# Reading an antibody interface with a DUF3888 protein

The target is a DUF3888 domain-containing protein from Bacillaceae, possibly a single domain of it: MKMGKKDVIEEKLLRFAAPNLYQKMVDVFSSYNIHSYDIYATVVKQEKGYDLTLRFSQSFSQSVTAFVSFEQAKNPDEEVTSFLKETAEKCKNQLISDYYKMIKL

The starting binder is an antibody Fv: VH: EVQLVESGGGLVKPGGSLRLSCAASGFTFSKHDMHWVRQTPEKRLEWVATISDDGDDTYFPDSVKGRFTISRDNAKNSLYLQMNSLRAEDTAVYYCAREKPRTVGDPGIALDVWGQGTTVTVSS VL: DIVMTQTPLSLSVTPGQPASISCKSSQRLDYTSGKAFLNWYLQKPGQSPQLLIYYVSKRASGVPDRFSGSGSGTDFTLKISRVEAEDVGVYYCMQMLRRPYTFGGGTKVEIK

A model of the two together, with the target as the first chain:
Amino acid sequence: MKMGKKDVIEEKLLRFAAPNLYQKMVDVFSSYNIHSYDIYATVVKQEKGYDLTLRFSQSFSQSVTAFVSFEQAKNPDEEVTSFLKETAEKCKNQLISDYYKMIKL
Amino acid sequence: EVQLVESGGGLVKPGGSLRLSCAASGFTFSKHDMHWVRQTPEKRLEWVATISDDGDDTYFPDSVKGRFTISRDNAKNSLYLQMNSLRAEDTAVYYCAREKPRTVGDPGIALDVWGQGTTVTVSS
Amino acid sequence: DIVMTQTPLSLSVTPGQPASISCKSSQRLDYTSGKAFLNWYLQKPGQSPQLLIYYVSKRASGVPDRFSGSGSGTDFTLKISRVEAEDVGVYYCMQMLRRPYTFGGGTKVEIK
Repeated sequence: MKMGKKDVIEEKLLRFAAPNLYQKMVDVFSSYNIHSYDIYATVVKQEKGYDLTLRFSQSFSQSVTAFVSFEQAKNPDEEVTSFLKETAEKCKNQLISDYYKMIKL
Repeated sequence: EVQLVESGGGLVKPGGSLRLSCAASGFTFSKHDMHWVRQTPEKRLEWVATISDDGDDTYFPDSVKGRFTISRDNAKNSLYLQMNSLRAEDTAVYYCAREKPRTVGDPGIALDVWGQGTTVTVSS
Repeated sequence: DIVMTQTPLSLSVTPGQPASISCKSSQRLDYTSGKAFLNWYLQKPGQSPQLLIYYVSKRASGVPDRFSGSGSGTDFTLKISRVEAEDVGVYYCMQMLRRPYTFGGGTKVEIK
């Protein structure tokens, strides 16, 4: 009888779900010379906030995750900013590493 | 310094009622979701209730839903469990437990502080 | 309901030797790979449970680094690299992904 009843895991793009947080991510990453297309940012909505996943590196094979409250998503605070800076630094180092792999003989 | 102390356990006949209390100290009580967890004589652990930090949301497993009520008084740093229509299978040690909140760098959920427990025996 | 199955039911371990405890869930506990609300507790004789490991692998405050957790999906493991006399008790895993929150049946660890 129950055709089509499924568990739904709904990952959404950060840009649409939490635009202020997305803009903060873009601003922080641009200060590390990282373009937005090098980062794939998604969220899963939870009871009190979002599970945020940032994917980067070749084919987005590297990822980091965090929990961001709904209030933090609207008004990113220092805790969020510190996480974004740490992630940007990790991403920068990985992009440099990827570049060297690409030019290696 | 961080403490949870349960009280109100005792012997009660089937169909009876008891009210458990949990006194919290050493932390900001109103910032934490709180839980009751029971341990049966066979040493199985069973979650029995959750209340949100502001008291607005409560949750129960089917085994106690409709018979148990959880409440809190943040001004008194106190958590309560009202148990009605008690059954023999409700016989257990009842613990109150504090939930660690999720944060950006520490996103896990856990019951990080437990009280010493209070014993409830439901017997004819 | 998510059923949590622990093995073995009991362990008898020579002091200084490693121990490993398995916890298997009836459903996946992770949303994205490696991120699961899976916790481990130790109940020492005569005491209430105490948190050892949460979020699969994070040690609670004051927990020695001989305790480690790992796993993903439905399969999780607690390891004690060198069992000491103070590690005696019953170990429980717990999931907090979905209500009702559920515990494993426990694993009793003894010194032989």

The site spans target strands bearing Val44, Asp51, Thr65 and Phe67, a loop with Glu47 and Lys48, and a helix with Glu79 and Phe83. At the start, CDR-H3 reaches across strands and helix, CDR-L1 rests on the strands, and CDR-H1, CDR-H2 and CDR-L3 form salt bridges with the loop.

Binder residues carry H: for the heavy chain or L: for the light chain, and unprefixed residues belong to the target. Numbering runs sequentially along each chain. All structures and binding effects here are inferred by computation, not observed in experiments. Each mutant is built from and compared with the reference, the best design up to that point.

## H:V104S

What happens when a CDR-H3 valine becomes a small, polar serine?

Result: Predicted affinity falls sharply, and the reference stands. H:Val104 packs against Glu79 and Phe83, while its backbone hydrogen-bonds to Phe67 and Glu79. Serine keeps those bonds and adds another to the Phe67 backbone, but loses the contact with Phe83. Extra hydrogen bonding apparently cannot replace nonpolar packing against this ring.

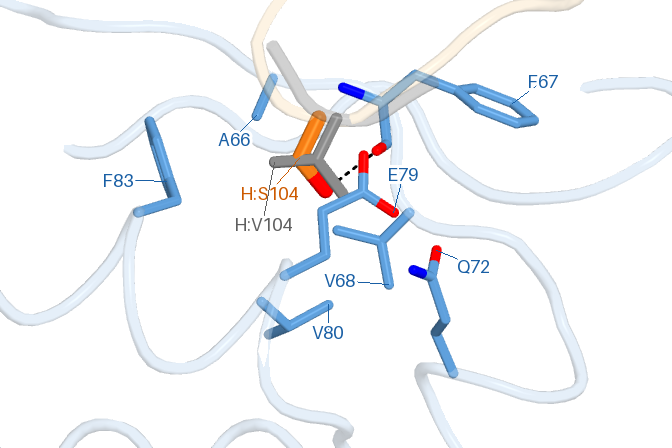
H:V104S is shown with the old side chain in gray, the new in orange, and target residues including Phe67, Glu79 and Phe83 in blue. Throughout, dashed lines are the polar contacts of just the one model drawn; the description keeps to bonds found in a majority of the models.

## L:R98Q

Does exchanging a CDR-L3 arginine for neutral glutamine matter?

Result: The mutant is predicted to bind better and becomes the reference. L:Arg98 has no stable target contact, and glutamine only grazes Lys2 and Lys5. Removing a positive charge near these lysines may ease repulsion.

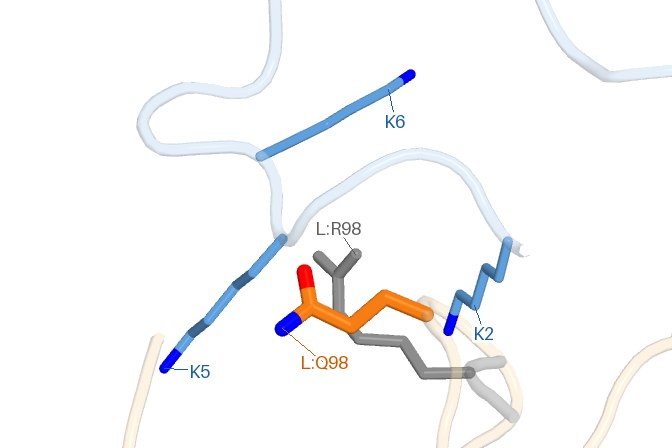
L:R98Q appears beside target Lys2, Lys5 and Lys6.

## L:F37Y

What follows from adding a hydroxyl to this CDR-L1 phenylalanine?

Result: The mutation is predicted to be harmful and is dropped. L:Phe37 lies at the edge of contact with Gln46 and Asp51, whereas tyrosine hydrogen-bonds to Asp51. That bond alone does not explain the loss. Stripping water from the hydroxyl and carboxylate may cost more than their pairing returns.

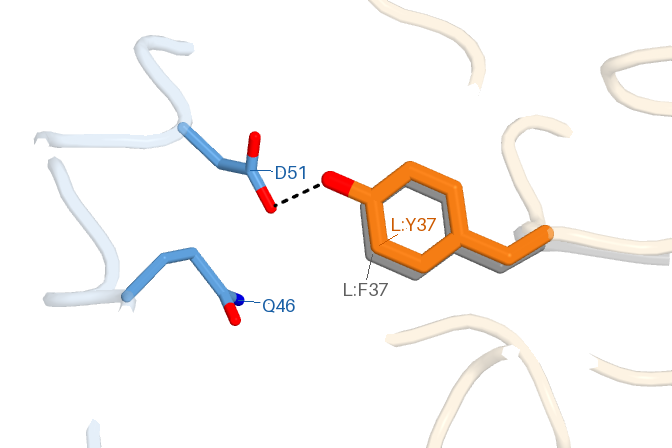
L:F37Y is drawn with target Gln46 and Asp51.

## H:R102I

How does the binder fare with isoleucine replacing this CDR-H3 arginine?

Result: It is predicted to bind far worse, so arginine stays. H:Arg102 forms a salt bridge with Asp51 and lies against Phe67. Isoleucine has neither the charge nor the reach, a plausible cause of the loss. The mutant cannot be placed reliably on the target, however, so its contacts are unknown.

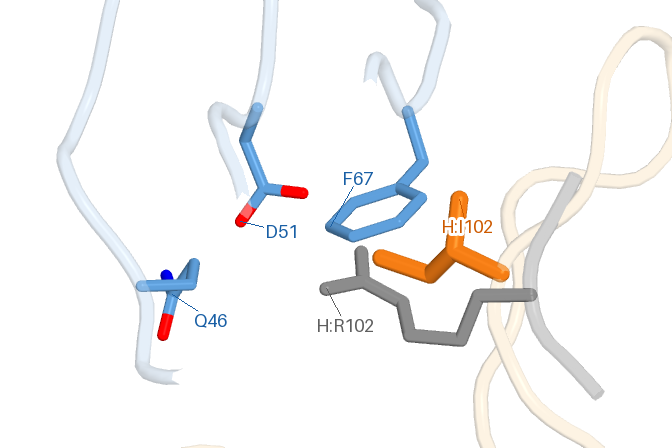
H:R102I is overlaid on the earlier design's pose, with target Gln46, Asp51 and Phe67.

## L:R99E

What does reversing this CDR-L3 charge do?

Result: Predicted affinity falls steeply, and the mutant is discarded. L:Arg99 forms a salt bridge with Glu47, but glutamate finds no lasting partner and is probably repelled. The binder also shifts, separating H:Pro107 from Ala66 and L:Thr32 from Thr53 and Thr65.

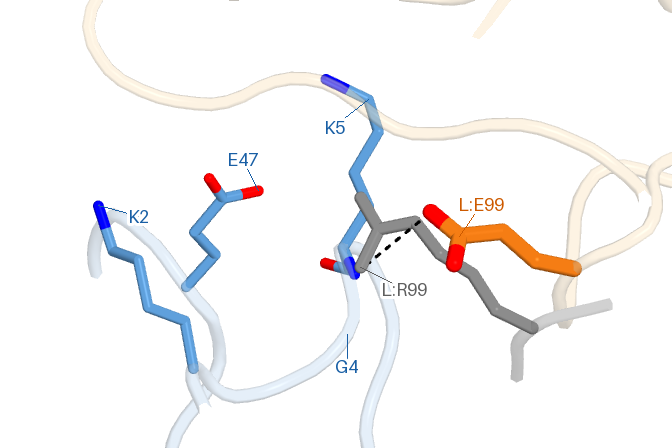
L:R99E is shown with target Lys2, Gly4, Lys5 and Glu47.

## H:Y59N

Does shrinking a CDR-H2 tyrosine to asparagine make a difference?

Result: Predicted affinity is about the same, and the reference is retained. Either side chain only brushes Glu47. Elsewhere, Lys5 gains salt bridges with H:Asp33 and H:Glu99 and packing with L:Arg99, showing that added contacts need not yield a net benefit.

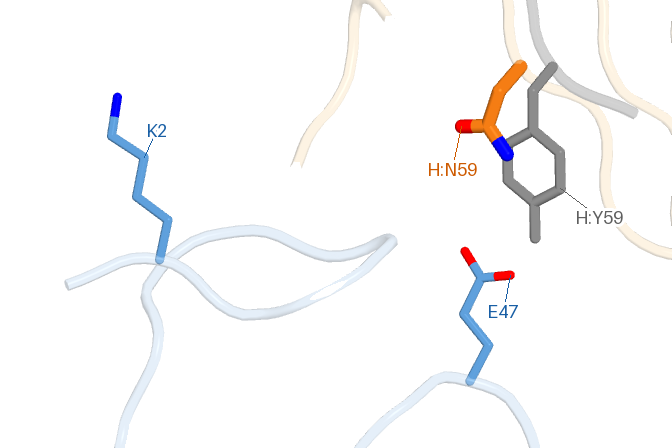
H:Y59N appears with target Lys2 and Glu47.

## H:V104M

How does a longer, flexible methionine compare with valine in CDR-H3?

Result: The mutation is predicted to be harmless but offers no clear gain, so valine stays. Methionine packs against Ala66, Phe67, Glu79, Val80 and Phe83. The pose shifts: valine's backbone hydrogen bonds disappear, H:Pro107 leaves Ala66 and Phe67, and L:Tyr31 leaves Val44, while the H:Gly105 backbone bonds to Glu79. Taken with the serine mutant, this suggests that hydrophobic contact with Phe83 matters most here.

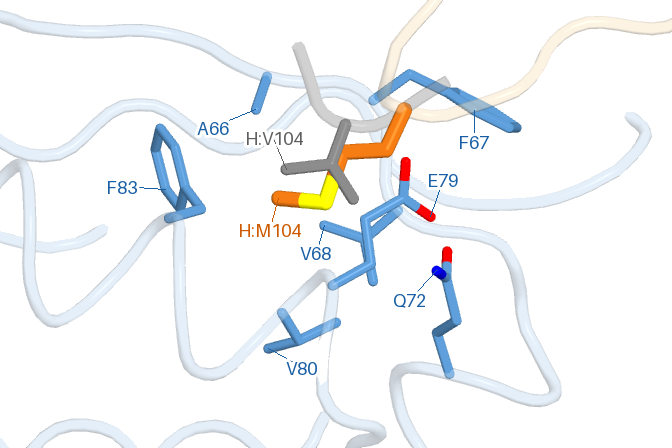
H:V104M is drawn among target residues including Ala66, Phe67, Glu79, Val80 and Phe83.

## H:I109R

What is the effect of turning a CDR-H3 isoleucine into a charged arginine?

Result: Predicted affinity rises, making this the new reference. Neither residue holds a steady contact with the target, although H:Tyr59 gains a hydrogen bond to Glu47. The local contacts do not explain the improvement, which may arise indirectly through the loop's shape or charge.

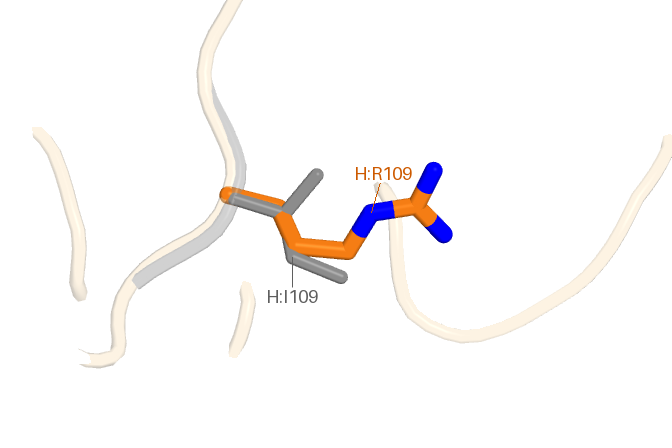
H:I109R is shown with no target residue near enough to draw.

## H:G105R/L:D30Q/L:S33W

What happens when CDR-H3 gains an arginine while CDR-L1 gains a glutamine and a tryptophan?

Result: The combination is predicted to be helpful, and all three mutations enter the reference. Where H:Gly105 scarcely reaches Glu79, arginine hydrogen-bonds to Ser82 and forms a salt bridge with Glu86. L:Ser33 has no stable partner, but tryptophan lays its broad ring against Arg55 and Ser61. Neither L:Asp30 nor L:Gln30 engages the target steadily.

New hydrogen bonds also join H:Thr103 to Phe67, H:Arg109 to Gln46 and L:Thr32 to Glu11. H:Val104 loses its bond to Glu79, and L:Lys35 its packing on Thr65. The larger side chains plausibly extend the interface, but no single mutation can be credited.

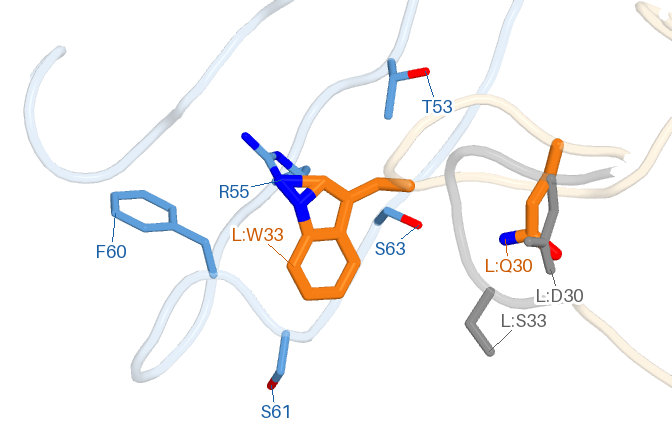
L:S33W and L:D30Q are shown with the old binder laid onto the new pose, near target residues including Arg55, Phe60 and Ser61.

## L:Y31T/L:Y55F/L:R99S

How does the binder respond to a smaller side chain in each light-chain CDR?

Result: This mutant is predicted to bind much worse and is set aside. In the reference, L:Tyr31 nestles against Ile9, Glu11, Val44 and Asp51 and hydrogen-bonds to Gln46 and Asp51. L:Tyr55 bonds to Thr65, and L:Arg99 forms salt bridges with Asp7 and Glu47. None of the replacements maintains a target contact.

Contacts elsewhere rearrange, with gains at Glu79, Thr53 and Thr65 and lost hydrogen bonds at Phe67, Gln46 and Glu11. The missing aromatic and charged interactions probably drive the decline, though their shares cannot be separated.

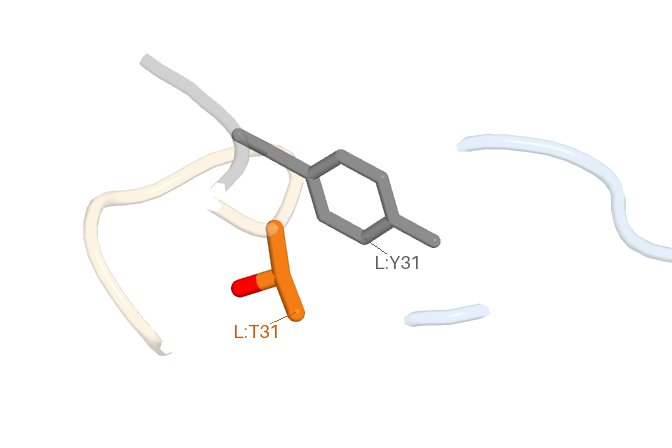
L:Y31T is shown with the old binder laid onto the new pose and no target residue close enough to draw.

## L:T32E

What does an acidic glutamate do in place of this CDR-L1 threonine?

Result: Predicted affinity hardly moves, and threonine stays. Both residues bond to Glu11 through the backbone. Glutamate gives up threonine's additional hydrogen bond and brings a like charge near Glu11. The contacts do not explain this tolerance, though solvent may screen the charges.

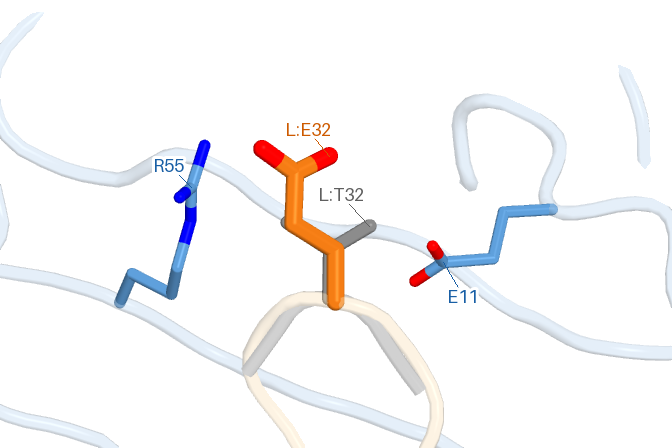
L:T32E appears beside target Glu11 and Arg55.

## L:K35H

How does histidine compare with lysine at this CDR-L1 position?

Result: The two are predicted to bind about equally, leaving the reference unchanged. L:Lys35 only skims Thr65. Histidine packs against Asp51, Thr65 and Ala66 and hydrogen-bonds to the backbones of Leu52 and Ala66. Loss of the backbone bond between H:Thr103 and Phe67 may offset these gains.

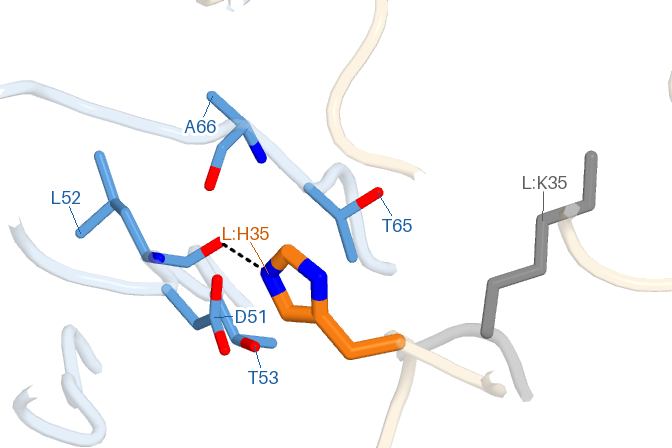
L:K35H is drawn with target Asp51, Leu52, Thr53, Thr65 and Ala66.

## H:R105Y

What comes of trading this CDR-H3 arginine for an aromatic tyrosine?

Result: The exchange is predicted to be neutral and is not carried forward. Arginine's salt bridge with Glu86 gives way to a hydrogen bond. Tyrosine also lies along Glu79, Ser82, Phe83 and Glu86 and bonds to the backbones of Ser82 and Phe83. The helix seems to accept either charge pairing or a ring with a polar tip.

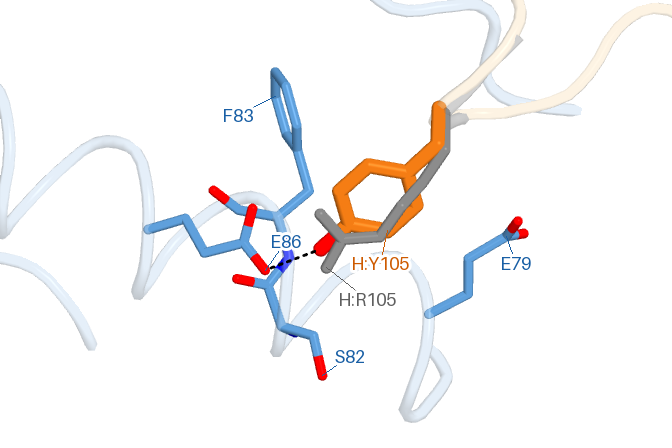
H:R105Y is shown with target Glu79, Ser82, Phe83 and Glu86.

## L:Q98V

Does a nonpolar valine in place of this CDR-L3 glutamine change anything?

Result: Predicted affinity holds roughly level, so glutamine remains. L:Gln98 now rests against Asp7, and valine contacts both Asp7 and Ile9. Their similar performance fits the idea that the earlier gain comes from removing arginine.

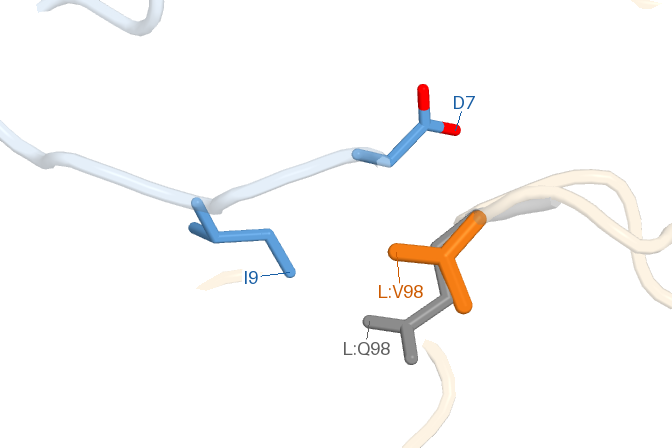
L:Q98V appears next to target Asp7 and Ile9.

## L:W33T/L:G34L/L:R99Y

What happens with threonine and leucine in CDR-L1, together with tyrosine in CDR-L3?

Result: Predicted affinity falls, and the reference is kept. L:Thr33 gives up tryptophan's contact with Ser61, but bonds to Glu11 and packs against Glu11, Thr53 and Arg55. L:Leu34 meets Asp51, whereas glycine only grazes Thr53 and Thr65. L:Tyr99 lies against Gly4 and Lys5, abandoning the salt bridges with Asp7 and Glu47.

H:Val104 regains its bond to Glu79, but H:Thr103 loses its bond to Phe67, H:Tyr59 its packing on Glu47, and L:Tyr31 its packing on Glu11. Losing L:Arg99 is a likely contributor, although this mutant does not isolate it.

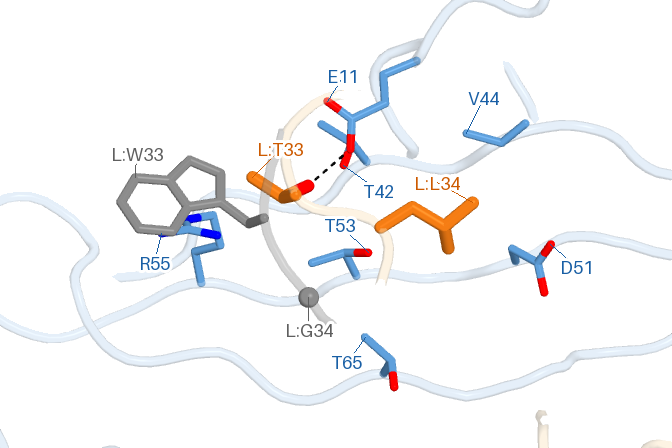
L:W33T and L:G34L are drawn with target residues including Glu11, Asp51, Thr53 and Arg55.

## The final design

The best design overall carries H:G105R/H:I109R/L:D30Q/L:S33W/L:R98Q. It is predicted to bind far better than the starting antibody, and its interface is modelled with confidence.

Its sequence is: VH: EVQLVESGGGLVKPGGSLRLSCAASGFTFSKHDMHWVRQTPEKRLEWVATISDDGDDTYFPDSVKGRFTISRDNAKNSLYLQMNSLRAEDTAVYYCAREKPRTVRDPGRALDVWGQGTTVTVSS VL: DIVMTQTPLSLSVTPGQPASISCKSSQRLQYTWGKAFLNWYLQKPGQSPQLLIYYVSKRASGVPDRFSGSGSGTDFTLKISRVEAEDVGVYYCMQMLQRPYTFGGGTKVEIK

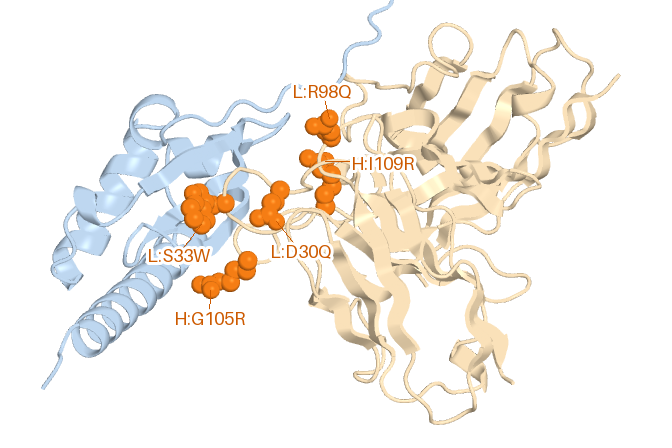
The whole final complex is shown with the target in pale blue, the binder in pale orange, and side chains that differ from the start as orange spheres.

## What this target wants from a binder

The predictions most clearly favor arginines facing the target's acidic residues, H:Arg102 at Asp51 and L:Arg99 at Asp7 and Glu47, along with a hydrophobic valine or methionine at H:104 against Phe83. Evidence from combined mutations also supports L:Tyr31 and L:Tyr55 on the strands, L:Trp33 against Arg55 and Ser61, and a large hydrogen-bonding residue, arginine or tyrosine, at H:105 along the helix. An uncharged residue is preferred at L:98, and arginine over isoleucine at H:109. Positions H:59, L:32 and L:35 tolerate the replacements tried.

The predictions argue against replacing H:Arg102 or L:Arg99, placing a small polar residue at H:104, adding a hydroxyl to L:Phe37, or trimming the light chain's contact residues together. They favor preserving the central charge pairs and nonpolar packing over simply adding hydrogen bonds.